# Side-chain changes in a minibinder against Capnocytophaga ZapA

Target, cell division protein ZapA from Capnocytophaga (possibly one domain of it): MSKKLRITLKIADRSYPLRILPEQEQAYREAAERINKQIAYFEQYFPIKDRQDSLAMCAISLATPLFQESLADENQKEKNIERLEKIHQTLVEISNNR

Starting minibinder, 88 residues: MSEEEEYEAANRAEAERMSPEEKERARRLKRELLRALRTLLRKAERKGNRELAEGTRRFIHHVEHNPMSVETAQGFTAMIRIITGMLD

Structure prediction before any mutation:
């Protein structure tokens, strides 16, 4: 059984304690690091004065592709279902014709 | 290597791993981002916001000279539209 770890993530100069499974630690630390790097990257170009605005911009920049990719995955799922239905019909036709 | 250089290198590597279809989509989205950036630049100039205008010009230069993934182009475009709206 995996034993939970106590870790602390630093995001936008605030510390957040949490308990996670050992196999999750790398993903959580990489996510926090990515958020902090993205905030720093944007602040070098844009005069963002409010931490809430910096976090909002980081959040929307990371989240928008997730919803666009989710829609693309849904469309691909529909296309894959359509392809499988065509393959199934072809196989039925072959089976009936022998 | 600075954090900026590491971030840009990671973005470039992600872009180079894309399929031909994803690369074409990324180019279209990058053009959309550049349009949004030029809209922001014009607005910043009209409002006399020199710091924002200079930062926006520098960012346009970086975008024009670097490949960009679909994900990055989408995210940056959303962020730029928020910044532009904040000037209203």
């Amino acid at each position: 059984m995996s034993k939970k770890l106590r870790i602390t993530l630093k995001i936008a100069d605030r510390s957040y304690p949490l308990r996670i499974l050992p196999e999750q630690e790398q993903a959580y630390r990489e996510a926090a690091e990515r958020i902090n790097k993205q905030i720093a990257y944007f602040e070098q170009y844009f005069p963002i004065k409010d931490r809430q605005d910096s976090l909002a911009m980081c959040a929307i920049s990371l989240a928008t592709p997730l919803f666009q990719e989710s829609l693309a995955d849904e469309n691909q799922k529909e296309k894959n279902i359509e392809r499988l239905e065509k393959i199934h019909q072809t196989l039925v036709e072959i089976s009936n014709n022998r | 290597m600075s954090e900026e250089e590491e971030y840009e290198a990671a973005n470039r590597a992600e872009a180079e791993r894309m399929s031909p279809e994803e690369k074409e989509r990324a180019r279209r989205l990058k053009r959309e981002l550049l349009r949004a950036l030029r809209t922001l630049l014009r607005k910043a100039e009209r409002k006399g916001n020199r710091e924002l205008a200079e930062g926006t010009r520098r960012f346009i230069h970086h975008v024009e000279h670097n490949p960009m993934s679909v994900e990055t182009a989408q995210g940056f475009t959303a962020m730029i539209r928020i910044i532009t709206g904040m000037l209203d």

The site on ZapA was mostly helical. It ran from a polar stretch (R34, K37, Q38) through an aromatic cluster (Y41, F42, Y45 and the loop residue F46) to a surface formed by M57, I60, S61 and T64. The binder's helix 1 lay near K37 and Y41, helix 3 covered Y45 and the adjoining loop, and helix 4 stretched from the aromatics across M57 and I60.

All structures and outcomes here were computed, not measured. Each variant was compared with its parent sequence, meaning the best design up to that point.

## A78I/I83L

The calculation favored A78I/I83L over the starting design. Both changes were in helix 4. A78 had touched the target's I60 and T64, and isoleucine reached S61 as well. At position 83, leucine stayed against ZapA's F46 but traded M57 for F42. Fuller nonpolar packing may explain the gain, although contacts also shifted elsewhere and neither change was tested alone. This variant became the parent sequence.

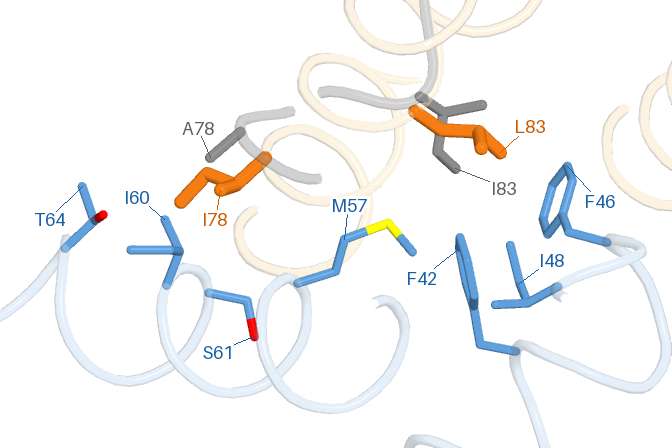
A78I/I83L is shown near target F42, F46, M57, I60, S61 and T64, with old side chains gray, new ones orange and target residues blue. Dashes in these pictures mark polar contacts in a single prediction; the text counts only contacts that most of the models share.

## Y7F

Y7F, in helix 1, made no appreciable difference and was not kept. Tyrosine had rested against the target's K37, Q38 and Y41. Phenylalanine retained these and added R34, which also formed a salt bridge with the binder's E71. The hydroxyl appeared dispensable, and the added contacts brought no evident benefit.

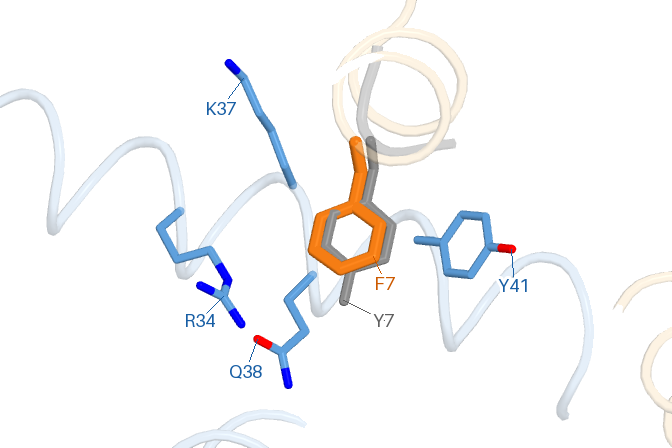
Y7F is shown beside target R34, K37, Q38 and Y41.

## Y7A

Removing the whole ring with Y7A also left the result about level, so the parent sequence stayed. Alanine still touched ZapA's K37 and Y41 but lost Q38. Meanwhile, the binder's M79 picked up Q38 and its E8 formed a hydrogen bond to target Y45, which may have compensated.

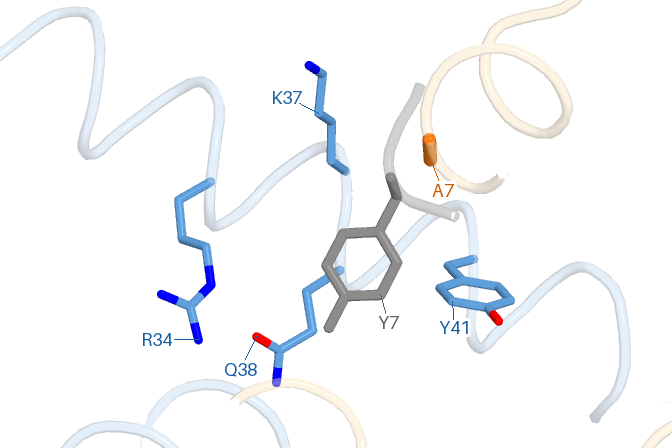
Y7A is shown with target R34, K37, Q38 and Y41.

## G75Q

G75Q was favored by the calculation and carried forward. This helix 4 glycine had only grazed the target's S61, whereas glutamine lay against S61 and hydrogen-bonded to target R34. A long polar side chain plausibly suited a gap bordered by polar groups. Replacing glycine also tends to steady a helix, which may have contributed.

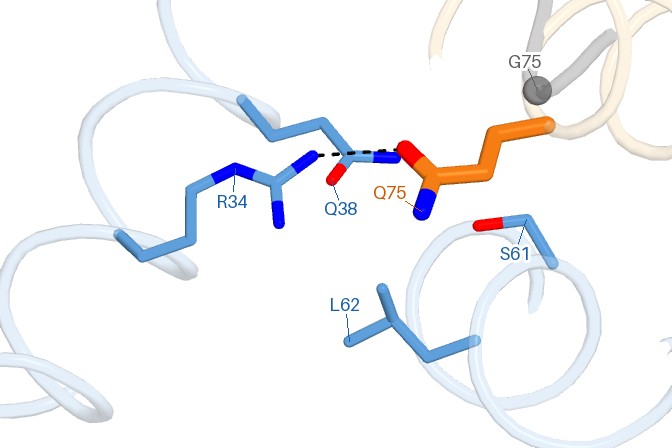
G75Q is shown among target R34, Q38, S61 and L62.

## Y7E/G55R

The pair Y7E/G55R was disfavored. Y7 had lain along ZapA's R34, K37, Q38 and Y41, but glutamate found no lasting partner, and neighboring helix 1 residues lost contacts too. In helix 3, G55 had hardly reached target Y45, while arginine hydrogen-bonded to its backbone and touched P47. The helix 1 losses may have outweighed these additions, but the two changes were not separated.

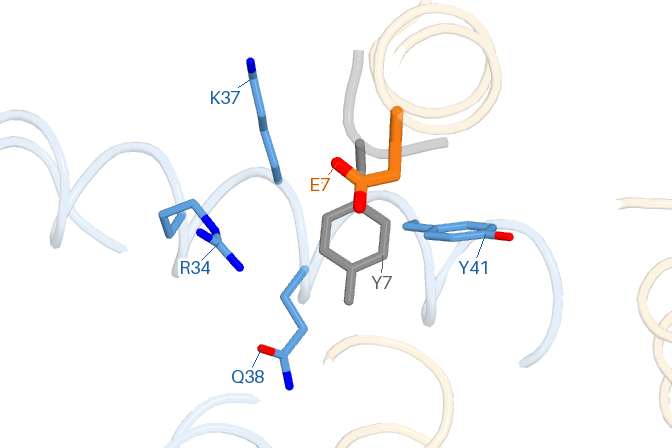
The Y7E change is shown with target R34, K37, Q38 and Y41.

## E3W/L83V

The calculation strongly disfavored E3W/L83V. In helix 1, E3 had touched the target's K37; tryptophan lay against A40, Y41 and Q44 instead, and the binder's E6 and Y7 also lost K37. In helix 4, valine exchanged leucine's contact with target F46 for F42 and M57. The bulky indole may have displaced helix 1, or the shorter valine may have left F46 poorly covered, or both.

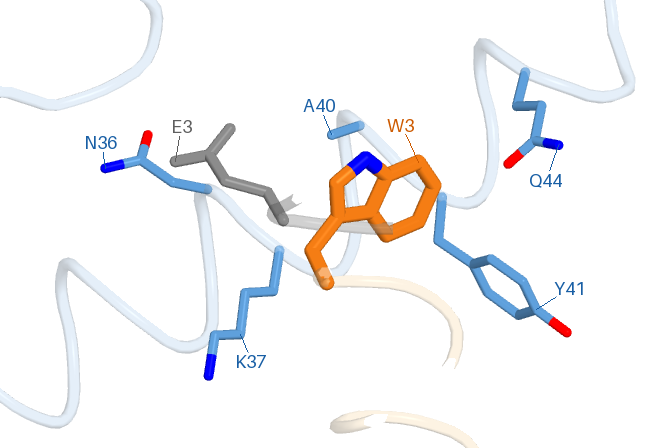
The E3W change is shown near target N36, K37, A40, Y41 and Q44.

## G55E

G55E alone was disfavored by a wide margin. Where glycine had skimmed ZapA's Y45, glutamate pressed against F46. The binder's E51 and L52 both lost target P47, and L37 lost F46 as L52 gained it. Placing a carboxylate against a nonpolar ring probably carried a desolvation cost and disturbed the fit around the loop.

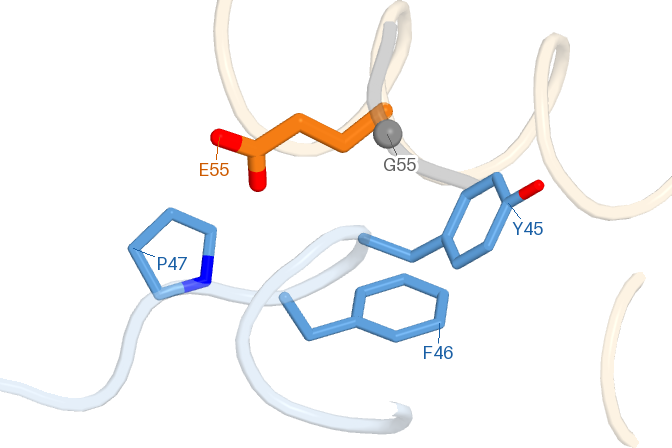
G55E is shown next to target Y45, F46 and P47.

## I78N

I78N was heavily disfavored. Isoleucine had spanned the target's I60, S61 and T64, whereas asparagine kept only T64. The binder's L37 also lost target F46. The two side chains are not far apart in size, so the likely problem was a polar amide where ZapA's I60 had been covered by hydrocarbon.

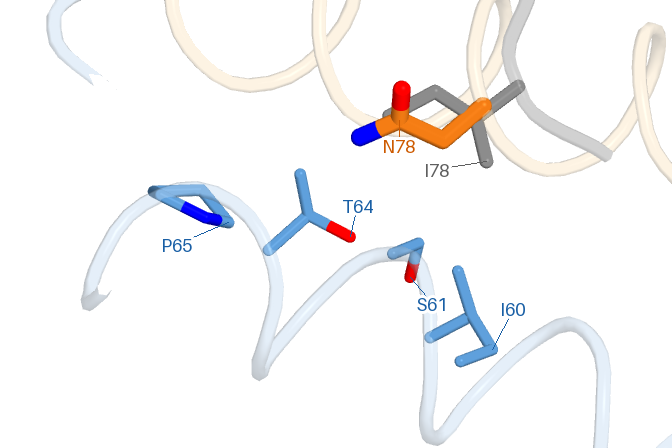
I78N is shown facing target I60, S61, T64 and P65.

## Y7F with Q75 present

Tried again in the parent sequence carrying Q75, Y7F was neither favored nor disfavored, and tyrosine stayed. Both rings touched the target's R34, K37, Q38 and Y41, again suggesting that the hydroxyl contributed little.

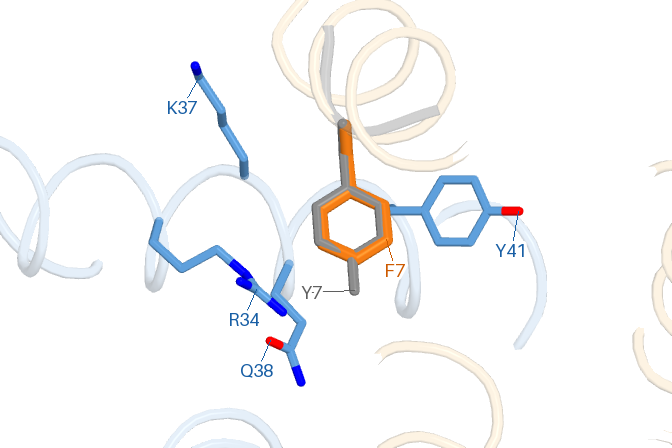
Y7F is shown alongside target R34, K37, Q38 and Y41.

## R58E/H62Y

The calculation disfavored the helix 3 pair R58E/H62Y. Glutamate at 58 kept arginine's contact with ZapA's Y45 but lost its hydrogen bond to the Q44 backbone. H62 had hydrogen-bonded to target Y41, whereas tyrosine only brushed Y41 and Y45. The lost polar contacts were a plausible cause, though this variant could not divide the cost between the changes.

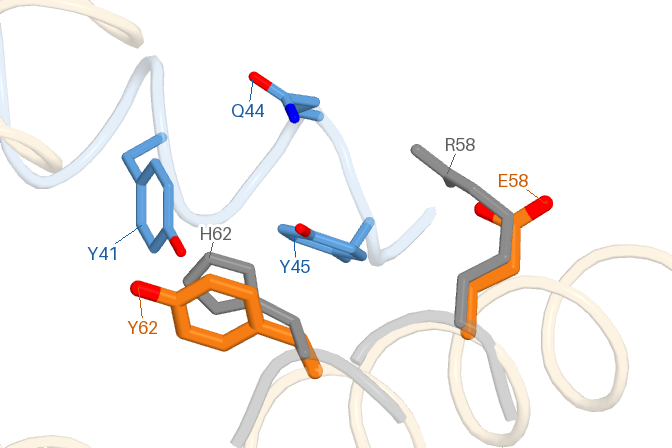
R58E/H62Y is shown with target Y41, Q44 and Y45.

## Q75L/I78L

Putting two leucines into helix 4 with Q75L/I78L was strongly disfavored. L75 touched the target's S61 and L62 but could not replace glutamine's hydrogen bond to R34. L78 kept target S61 and T64 but lost I60, as asparagine had. Either loss could have mattered, and a more hydrophobic face was evidently not enough.

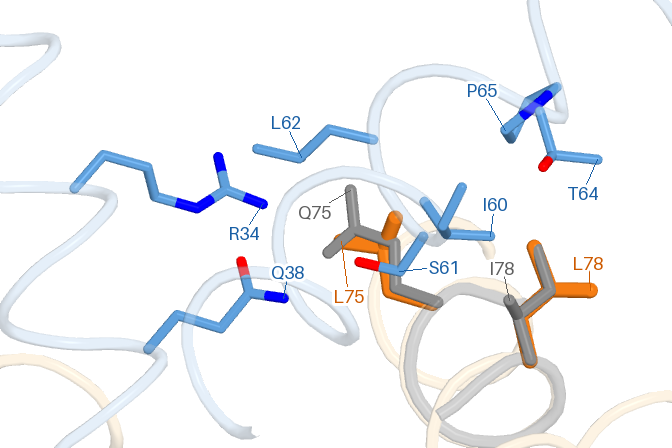
Q75L/I78L is shown among target R34, I60, S61, L62 and T64.

## E3D

Shortening a helix 1 acid with E3D had essentially no effect, and the change was not adopted. Aspartate touched ZapA's K37 just as glutamate had, keeping a negative charge near the lysine.

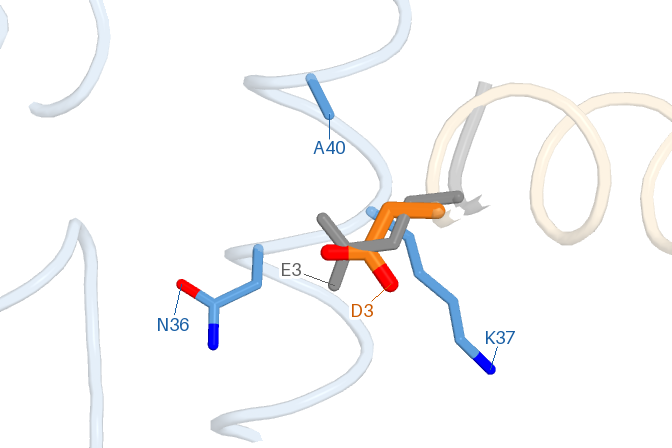
E3D is shown near target N36, K37 and A40.

## F76M

The calculation favored F76M, which joined the parent sequence. In helix 4, phenylalanine had sat against the target's Y41 and F42. Methionine kept Y41 and exchanged F42 for Q38, while the binder's nearby M79 gained target Q38 and C58. A slimmer, flexible side chain may have let this part of the helix settle more closely than a rigid ring allowed.

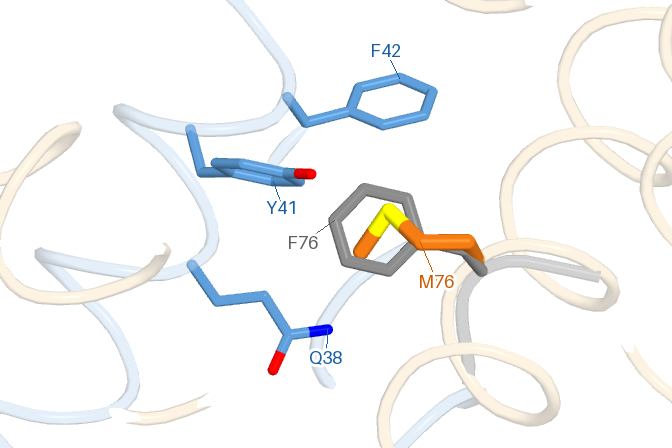
F76M is shown beside target Q38, Y41 and F42.

## I78V

I78V came out about even with the parent sequence, so isoleucine was retained. Valine gave up ZapA's T64 but held I60 and S61. Asparagine and leucine had both kept T64 and lost I60, which suggested that reaching I60 mattered more, although leucine was only tested alongside another change.

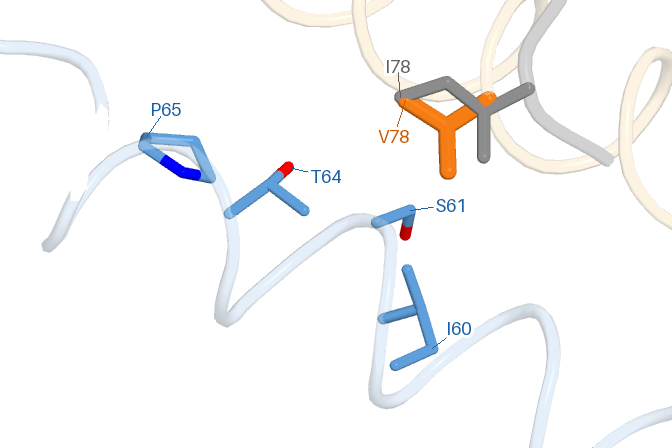
I78V is shown with target I60, S61, T64 and P65.

## Y7D

Y7D was disfavored by the calculation. Tyrosine had touched the target's K37, Q38 and Y41, but aspartate made no persistent contact and the binder shifted on ZapA. Its E3 lost target N36 and K37, and its E4 lost A40. Since alanine had been tolerated in an earlier parent sequence, the missing ring was an unlikely explanation by itself. More probably, another carboxylate on this acidic helix was unsuitable, consistent with Y7E/G55R.

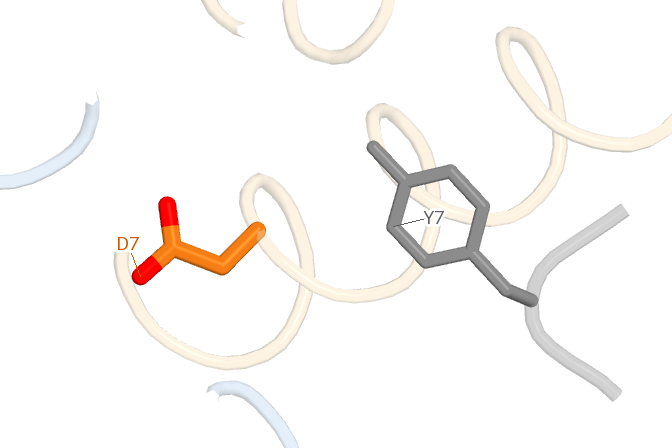
Y7D is shown with the old binder laid onto the new pose and no target residue close enough to be drawn.

## R58E

On its own, R58E was roughly neutral, and arginine stayed. Glutamate again kept the target's Y45 and lost the hydrogen bond to the Q44 backbone, so that bond seemed expendable. This pointed toward H62Y, or the combination, as the cost in R58E/H62Y, with the caveat that the parent sequence had since gained M76.

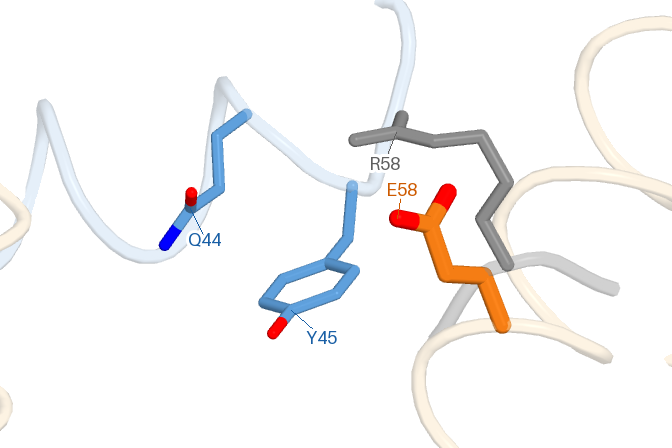
R58E is shown next to target Q44 and Y45.

## The resulting design

The best design overall carried G75Q/F76M/A78I/I83L, all in helix 4. The calculation strongly favored it over the start, and its interface was predicted with confidence.

Final sequence: MSEEEEYEAANRAEAERMSPEEKERARRLKRELLRALRTLLRKAERKGNRELAEGTRRFIHHVEHNPMSVETAQQMTIMIRILTGMLD

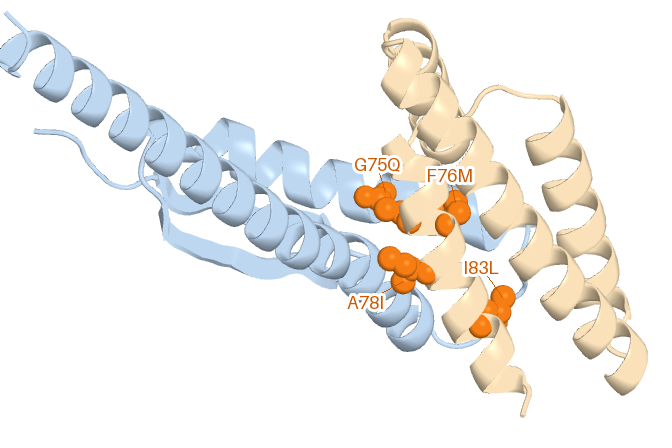
The whole final complex is shown with the target pale blue, the binder pale orange and side chains that differ from the start as orange spheres.

## What ZapA wanted from a binder

The predictions favored a closely fitted, mostly nonpolar helix 4. Binder position 78 suited a beta-branched hydrophobic residue, isoleucine or valine, against target I60. Position 75 suited glutamine reaching target R34, and position 76 did better with methionine than phenylalanine beside target Q38 and Y41. Leucine at 83 covered target F42 and F46, though it was only evaluated in paired changes. The binder's F59, M79, I80 and I82 completed the modelled hydrophobic core but were never varied.

The binder's edges were more permissive, accepting either acid at 3, tyrosine, phenylalanine or alanine at 7, and arginine or glutamate at 58. The predictions argued against an acid at 7, glutamate at 55 beside the target's loop, and asparagine at 78. W3, R55, Y62, L75, L78 and V83 appeared only in disfavored pairs, so the case for avoiding each individually was less certain.